# Changing a nanobody against an HPF/RaiA family protein

The target was an HPF/RaiA family ribosome-associated protein from Flavobacteriaceae.

Target sequence: MTVDINCAEASCNGNLYEYVIKQLLKLEARYNWLKGSKVLFKDLGEAEGKNKICEIELDIPGSGIYVSAKNSDFKLAAKEAIKILDTGLRKRKDTLYAWHSPGLPESFGGFFIENCQF

Starting nanobody, numbered sequentially along the chain: QVQLVESGGGLVQAGGSLTLSCVASGRTSSLSTMGWFRQAPGKEREFVAAIALRRDVTNYADSVKGRFTISRDDAKNTVYLQMNSLKPEETAVYYCAASRAIAGGGGPSDWDYWGQGTQVTVSS

A model of the two together, with the target as the first chain:
Amino acid sequence: MTVDINCAEASCNGNLYEYVIKQLLKLEARYNWLKGSKVLFKDLGEAEGKNKICEIELDIPGSGIYVSAKNSDFKLAAKEAIKILDTGLRKRKDTLYAWHSPGLPESFGGFFIENCQF
Amino acid sequence: QVQLVESGGGLVQAGGSLTLSCVASGRTSSLSTMGWFRQAPGKEREFVAAIALRRDVTNYADSVKGRFTISRDDAKNTVYLQMNSLKPEETAVYYCAASRAIAGGGGPSDWDYWGQGTQVTVSS
């Protein structure tokens, strides 16, 4: 799986990069049909509160999966985003299984995030 | 954890217009998407429209494209559905829904949180 991490709007460190890559590779080991991922870190610039955003878009069979989590620091935002992705990937796995059943639409995905761009 | 409150439903004549609002409160920090479903009597809940909360991306059911517009106000945690050229067959309870991730084709099971619904009645 290709992993593209963009920190242009934020200060990212090597520990954050390693954490995200490690977690996404763990997801790929569990869901071997993952094609790629795009990760974007945004800083809303507020003085306090949950102002760090992690957005992740997965390239998978059907429409992509998009998540966006906001937290007080980037690692917490990434941890939450990846947790949501794991739940979503389990649902997609079940849908992909049903996709191959007779009488189901050939394209089960494609609902919302067909043109998701960072 | 997340509460959704719809408003703006009511009675309108065919060809008329109506705007629905949905206010999200609570732990909204992990929501990626909000949208609208509707359920006519004796029918299954069906998708109407959705909007990404941190991107400029929308999706509409084919039956409403060109007549309905979904939008958001980030400062108010509010999503709007502008419904124009309403038809009698669009009489239904309209539900606001929110999701952390759309992963299973966009059906109702992909949506984590639901409002109570608001009635829209379109008279001939």

All structures and binding outcomes here were computed, and none was measured.

## 1. A to R at position 101

The binder's A101, in CDR3, only grazed the target's I65, Y66, V67 and I84. Changing it to R was expected to lower affinity greatly. The mutant could not be placed reliably on the target, perhaps because this largely nonpolar patch offered nothing to offset burying a positive charge.

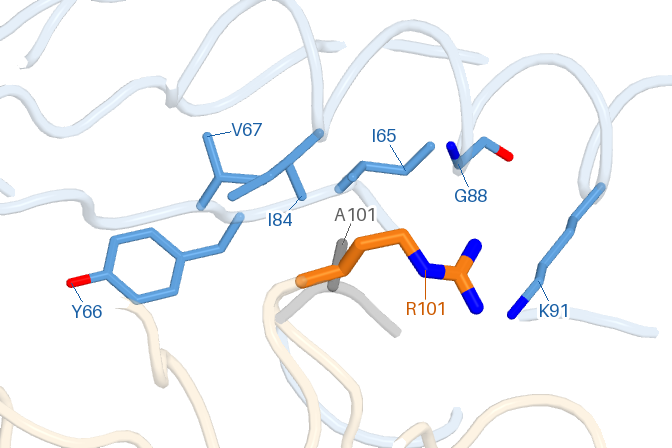
A to R at position 101, laid onto the parent's pose near I65, V67 and I84, with the old side chain gray, the new one orange and target residues blue. The close-ups each come from a single predicted structure, whose polar contacts are dashed; the text goes by what most predictions agree on, which may be fewer bonds.

## 2. A to M at position 101

The same lightly touching alanine was changed to M. This mutant was predicted to be a far better binder and became the parent sequence. M101 nestled against the target's I65, V67, G88 and R92, and the binder's I102 gained contact with Y66, although its R54 lost a hydrogen bond to the S68 backbone. Long, flexible and uncharged, methionine probably filled space between strand and helix that alanine had left empty.

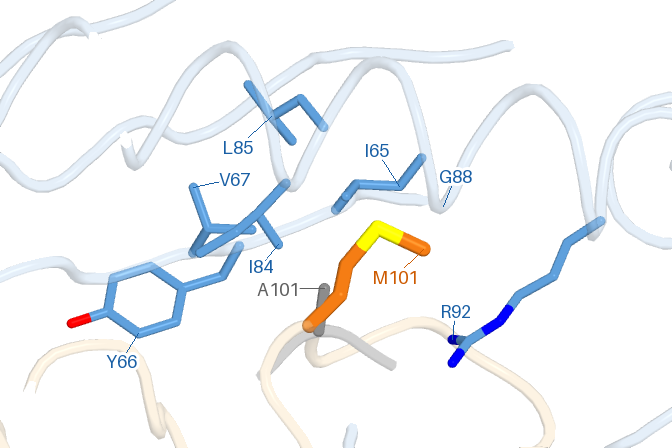
A to M at position 101, with target residues I65, V67, G88 and R92.

## 3. S to H at position 30

In CDR1, S30 hydrogen-bonded to E80 on the target's helix. Changing it to H likely disfavored complex formation strongly. H30 merely brushed S68, E80 and I84. The binder's R54 regained its bond to the S68 backbone, but I102 lost contact with the target's F111. The bulky ring may have been unable to position a donor for E80.

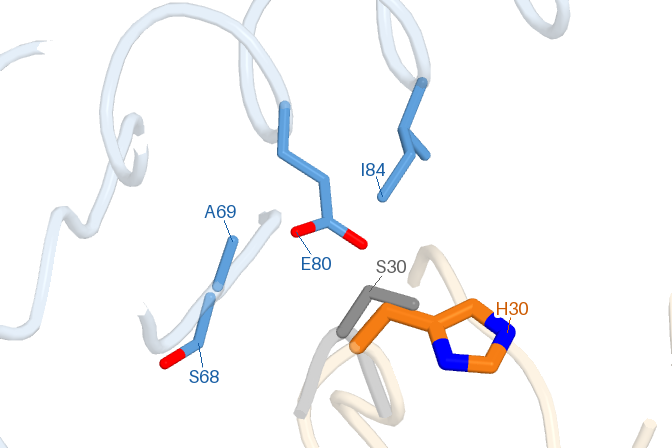
S to H at position 30, with target residues S68, E80 and I84.

## 4. S to L at position 30, L to D at position 31 and N to S at position 59

In the parent sequence, S30 bonded to the target's E80, L31 grazed S68, and N59 in CDR2 rested against F111. With all three changed, the mutant might well bind far less tightly. No dependable pose emerged. Leucine's side chain cannot hydrogen-bond to E80, and aspartate added a like charge to the nearby loop, but no single change could be blamed.

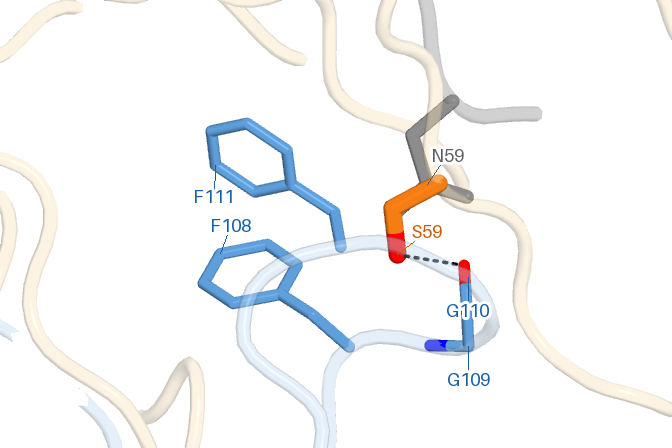
N to S at position 59, with target residues F108 and F111.

## 5. I to W at position 51

I51, in CDR2, made only glancing contact with the target's F111. Once W was introduced, the predicted interaction weakened. W51 found no lasting partner, although the binder's A52 and V57 gained contact with the target's F112. Position 51 usually points into a nanobody's core, so the large ring may have distorted the loop.

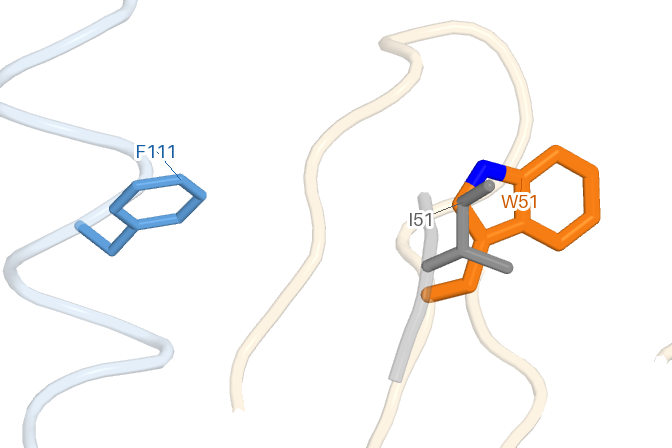
I to W at position 51, with target residue F111.

## 6. L to I at position 31

L31, in CDR1, lightly touched the target's S68. Changing it to I was expected to lower affinity sharply. I31 touched S68 just as lightly, but other binder contacts moved: S32 settled against S68 and L53 made a backbone hydrogen bond to Y66, while I102 lost Y66 and F111. The residue's own contacts did not explain the drop, which may have reflected altered loop shape.

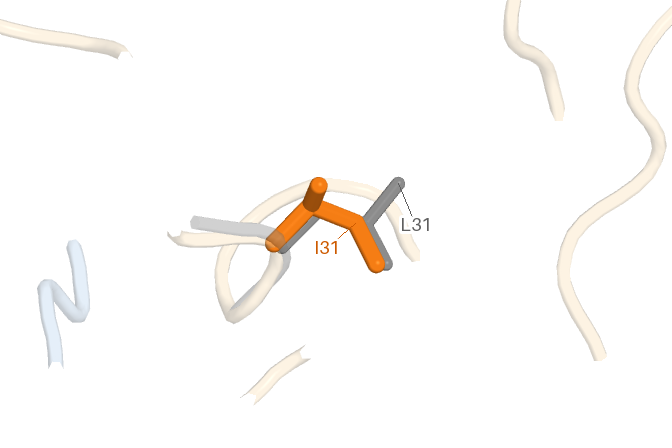
L to I at position 31, with no target residue close enough to be drawn.

## 7. N to I at position 59

N59, in CDR2, lay against the target's F111. The mutant carrying I was predicted to be a worse binder than the parent sequence. I59 touched both F108 and F111, seemingly good partners for a hydrophobic side chain, so the contacts left this outcome unexplained.

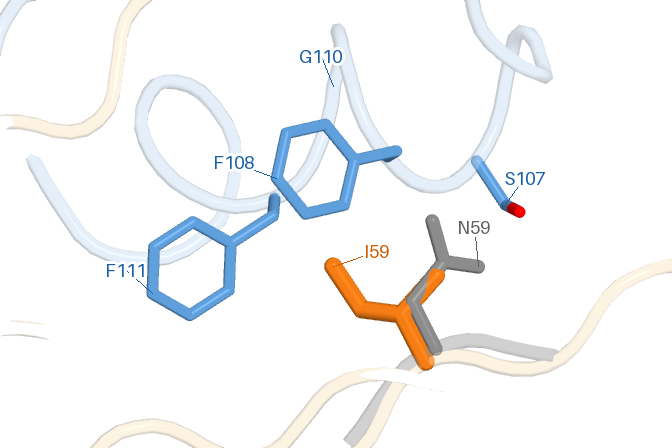
N to I at position 59, with target residues F108 and F111.

## 8. L to E at position 31, A to M at position 50 and R to Y at position 55

L31 grazed the target's S68 and A50 lay against F111, while R55 in CDR2 formed a salt bridge with E55 and leaned on Y66 and F118. Together, the changes likely disfavored complex formation heavily. The binder adopted a different pose, in which E31 and M50 had no persistent contacts and Y55 bonded to the target's C12 backbone and touched N13, G14 and Y17. Losing the salt bridge was one plausible cause among several.

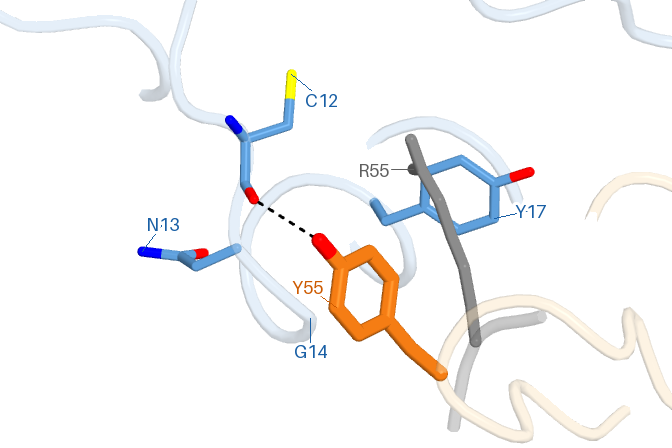
R to Y at position 55, with the old binder laid onto the new pose beside target residues C12, N13, G14 and Y17.

## 9. M to V at position 101

M101 sat among the target's I65, V67, G88 and R92. The mutant with V might well bind much less tightly than the parent sequence. Its pose was uncertain. Hydrophobicity alone seemed insufficient: valine, like alanine, probably lacked methionine's reach, whereas arginine had length but carried a charge.

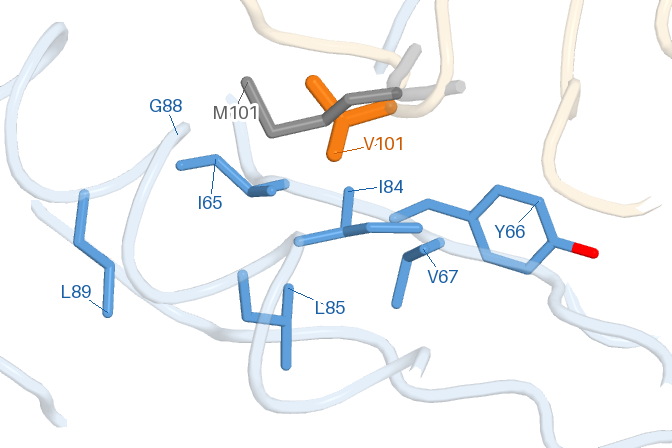
M to V at position 101, with target residues I65, V67, I84 and G88.

## 10. S to N at position 30, S to T at position 32 and G to A at position 106

S30 bonded to the target's E80, S32 touched Y66 and bonded to the S68 backbone, and G106 in CDR3 skimmed F108, G109 and G110. Once these changes were introduced, the predicted interaction strengthened, and this mutant became the parent sequence.

The pose shifted, and M101 lost contact with the target's V67. N30 kept the E80 bond and also reached I84, T32 retained serine's contacts, and A106 had no stable partner. Asparagine may have added packing while preserving the bond that histidine lost, but its contribution was not isolated.

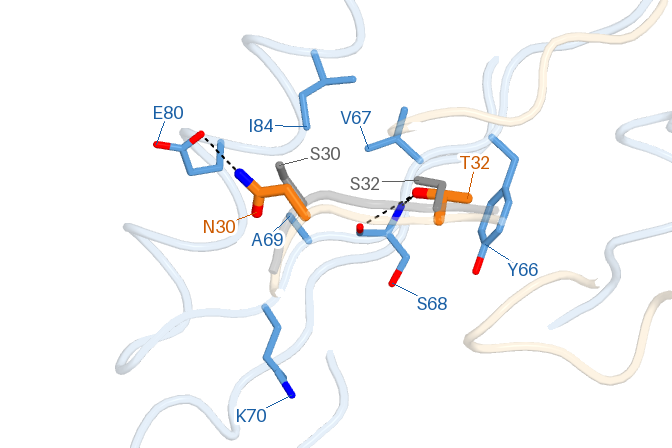
S to N at position 30 and S to T at position 32, with target residues Y66, S68, E80 and I84.

## 11. A to S at position 52, R to P at position 54 and R to Y at position 55

Within CDR2, A52 had no regular partner. R54 made a backbone hydrogen bond to the target's K42 and touched S68, close to the like-charged K70. R55 formed salt bridges with E55 and E57, and both bonded to and leaned on Y66. The three changes were expected to lower affinity greatly. The model settled on no trustworthy pose. Proline restricts the backbone and tyrosine cannot form these salt bridges, so either could have contributed.

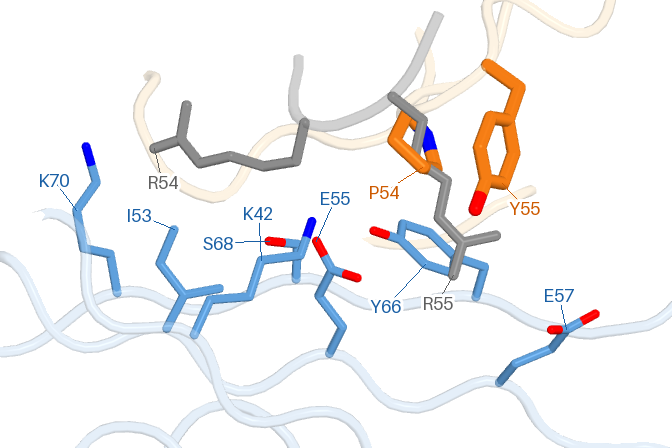
R to P at position 54 and R to Y at position 55, with target residues K42, E55, E57 and Y66.

## 12. T to A at position 33

T33, in CDR1, had no consistent contact with the target. The mutant with A was predicted to be a better binder and became the parent sequence. A33 had no consistent contact either, but the binder's R54 now rested against the target's I53. The benefit was presumably indirect, perhaps because a smaller side chain let neighboring CDR2 settle.

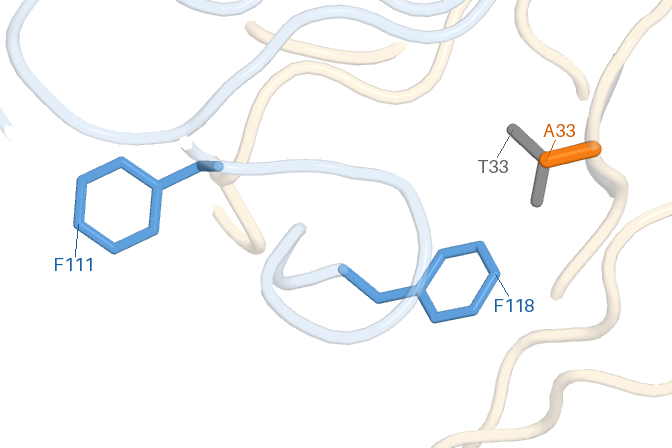
T to A at position 33, with target residues F111 and F118.

## 13. A to P at position 33, R to Y at position 54 and G to R at position 105

Neither A33 nor G105 in CDR3 steadily touched the target. R54 bonded through its backbone to K42 and lay against I53 and S68, near K70. These changes likely disfavored complex formation strongly. The mutant could not be positioned with confidence. Tyrosine removed a possible repulsion with K70, but any benefit may have been outweighed by lost contacts or by new backbone constraints at positions 33 and 105.

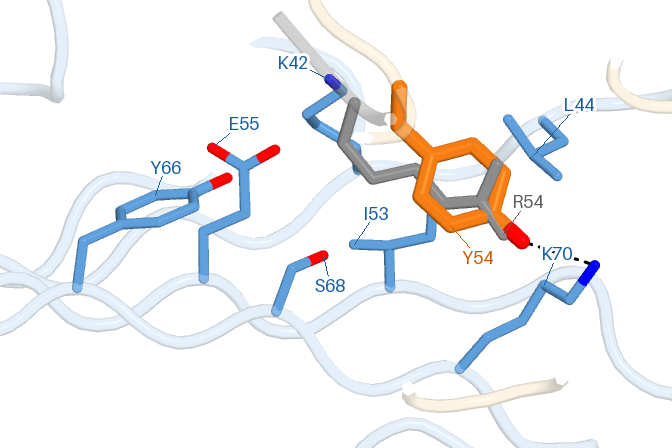
R to Y at position 54, with target residues K42, I53, S68 and K70.

## 14. R to Y at position 55

R55 paired with the target's E55 and E57 and lay against Y66 and I113. With Y as its only change, the mutant might well bind far less tightly. No reliable pose was found. This change alone was thus enough for a large predicted loss, probably because a neutral ring could not satisfy the glutamates. It may also have contributed in mutants 8 and 11.

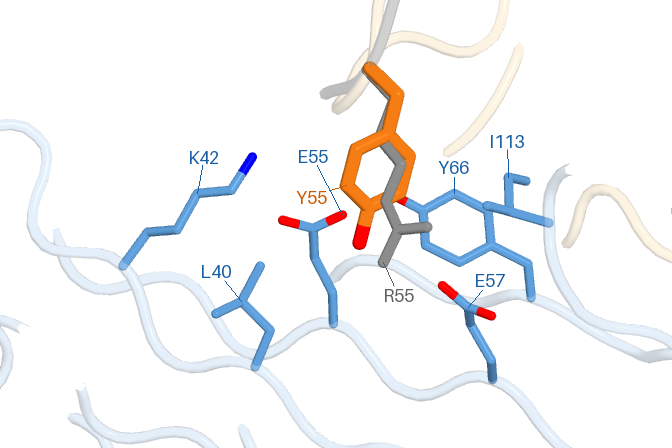
R to Y at position 55, laid onto the parent's pose beside target residues E55, E57 and Y66.

## 15. A to L at position 103

A103, in CDR3, made a backbone hydrogen bond to the target's R92. Once L was introduced, the predicted interaction weakened. L103 pressed against I65 and R92, and the binder's G104 gained a backbone bond with G64. However, the bond to R92 disappeared, as did a salt bridge from the binder's D110 to K91. The extra bulk may have nudged CDR3 away from these polar partners.

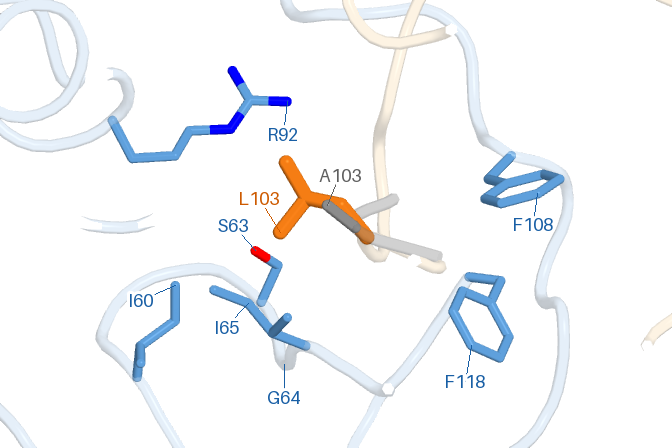
A to L at position 103, with target residues G64, I65 and R92.

## 16. T to S at position 32

T32, in CDR1, touched the target's Y66 and V67 and bonded to the S68 backbone. Changing it back to S was expected to leave affinity about the same, and the parent sequence was kept. S32 retained Y66 and the hydrogen bond but lost V67. Threonine's methyl group therefore seemed dispensable, hinting that mutant 10 owed more to its other changes.

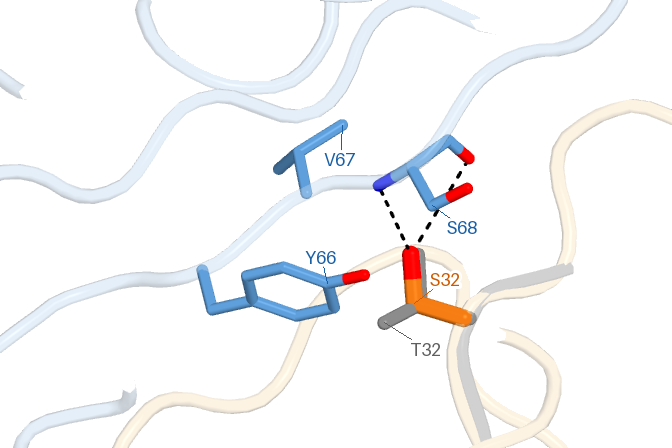
T to S at position 32, with target residues Y66, V67 and S68.

## The final design and what this target wants

The best design was mutant 12, which carried N30, T32, A33, M101 and A106. It had a confidently modelled interface and was predicted to bind far better than the starting nanobody.

Final sequence: QVQLVESGGGLVQAGGSLTLSCVASGRTSNLTAMGWFRQAPGKEREFVAAIALRRDVTNYADSVKGRFTISRDDAKNTVYLQMNSLKPEETAVYYCAASRMIAGGAGPSDWDYWGQGTQVTVSS

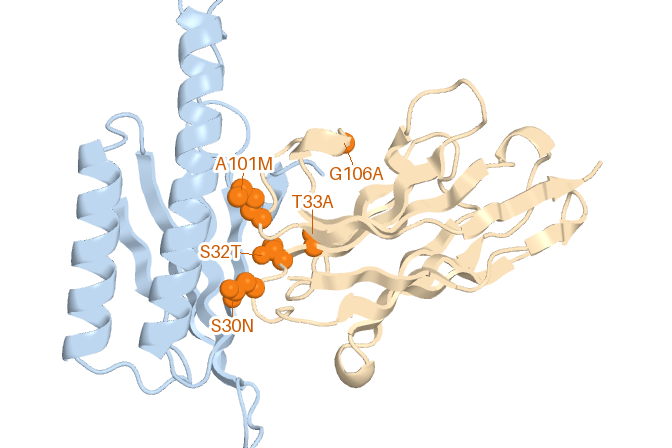
The final complex, with the target pale blue, the binder pale orange and the side chains that differ from the start as orange spheres.

The predictions favored a long, flexible, nonpolar side chain at binder position 101, where methionine met the target's I65, I84 and G88, and arginine at position 55, facing E55 and E57. In CDR1, they favored a compact hydrogen-bond donor at position 30 for E80, either serine or threonine at position 32 for the S68 backbone, and alanine over threonine at position 33.

Other modelled contacts were never tested by a single change. The binder's S29 and I102 paired backbone to backbone with the target's K70 and Y66, R54 bonded to K42, R100 lay against I84, and S109 and D110 held K91.

The predictions argued against arginine or valine at position 101, tyrosine at 55, histidine at 30, and added bulk at 51 or 103. They also favored leaving L31 and N59 in place, since even a conservative swap or an extra hydrophobic contact could lower predicted affinity.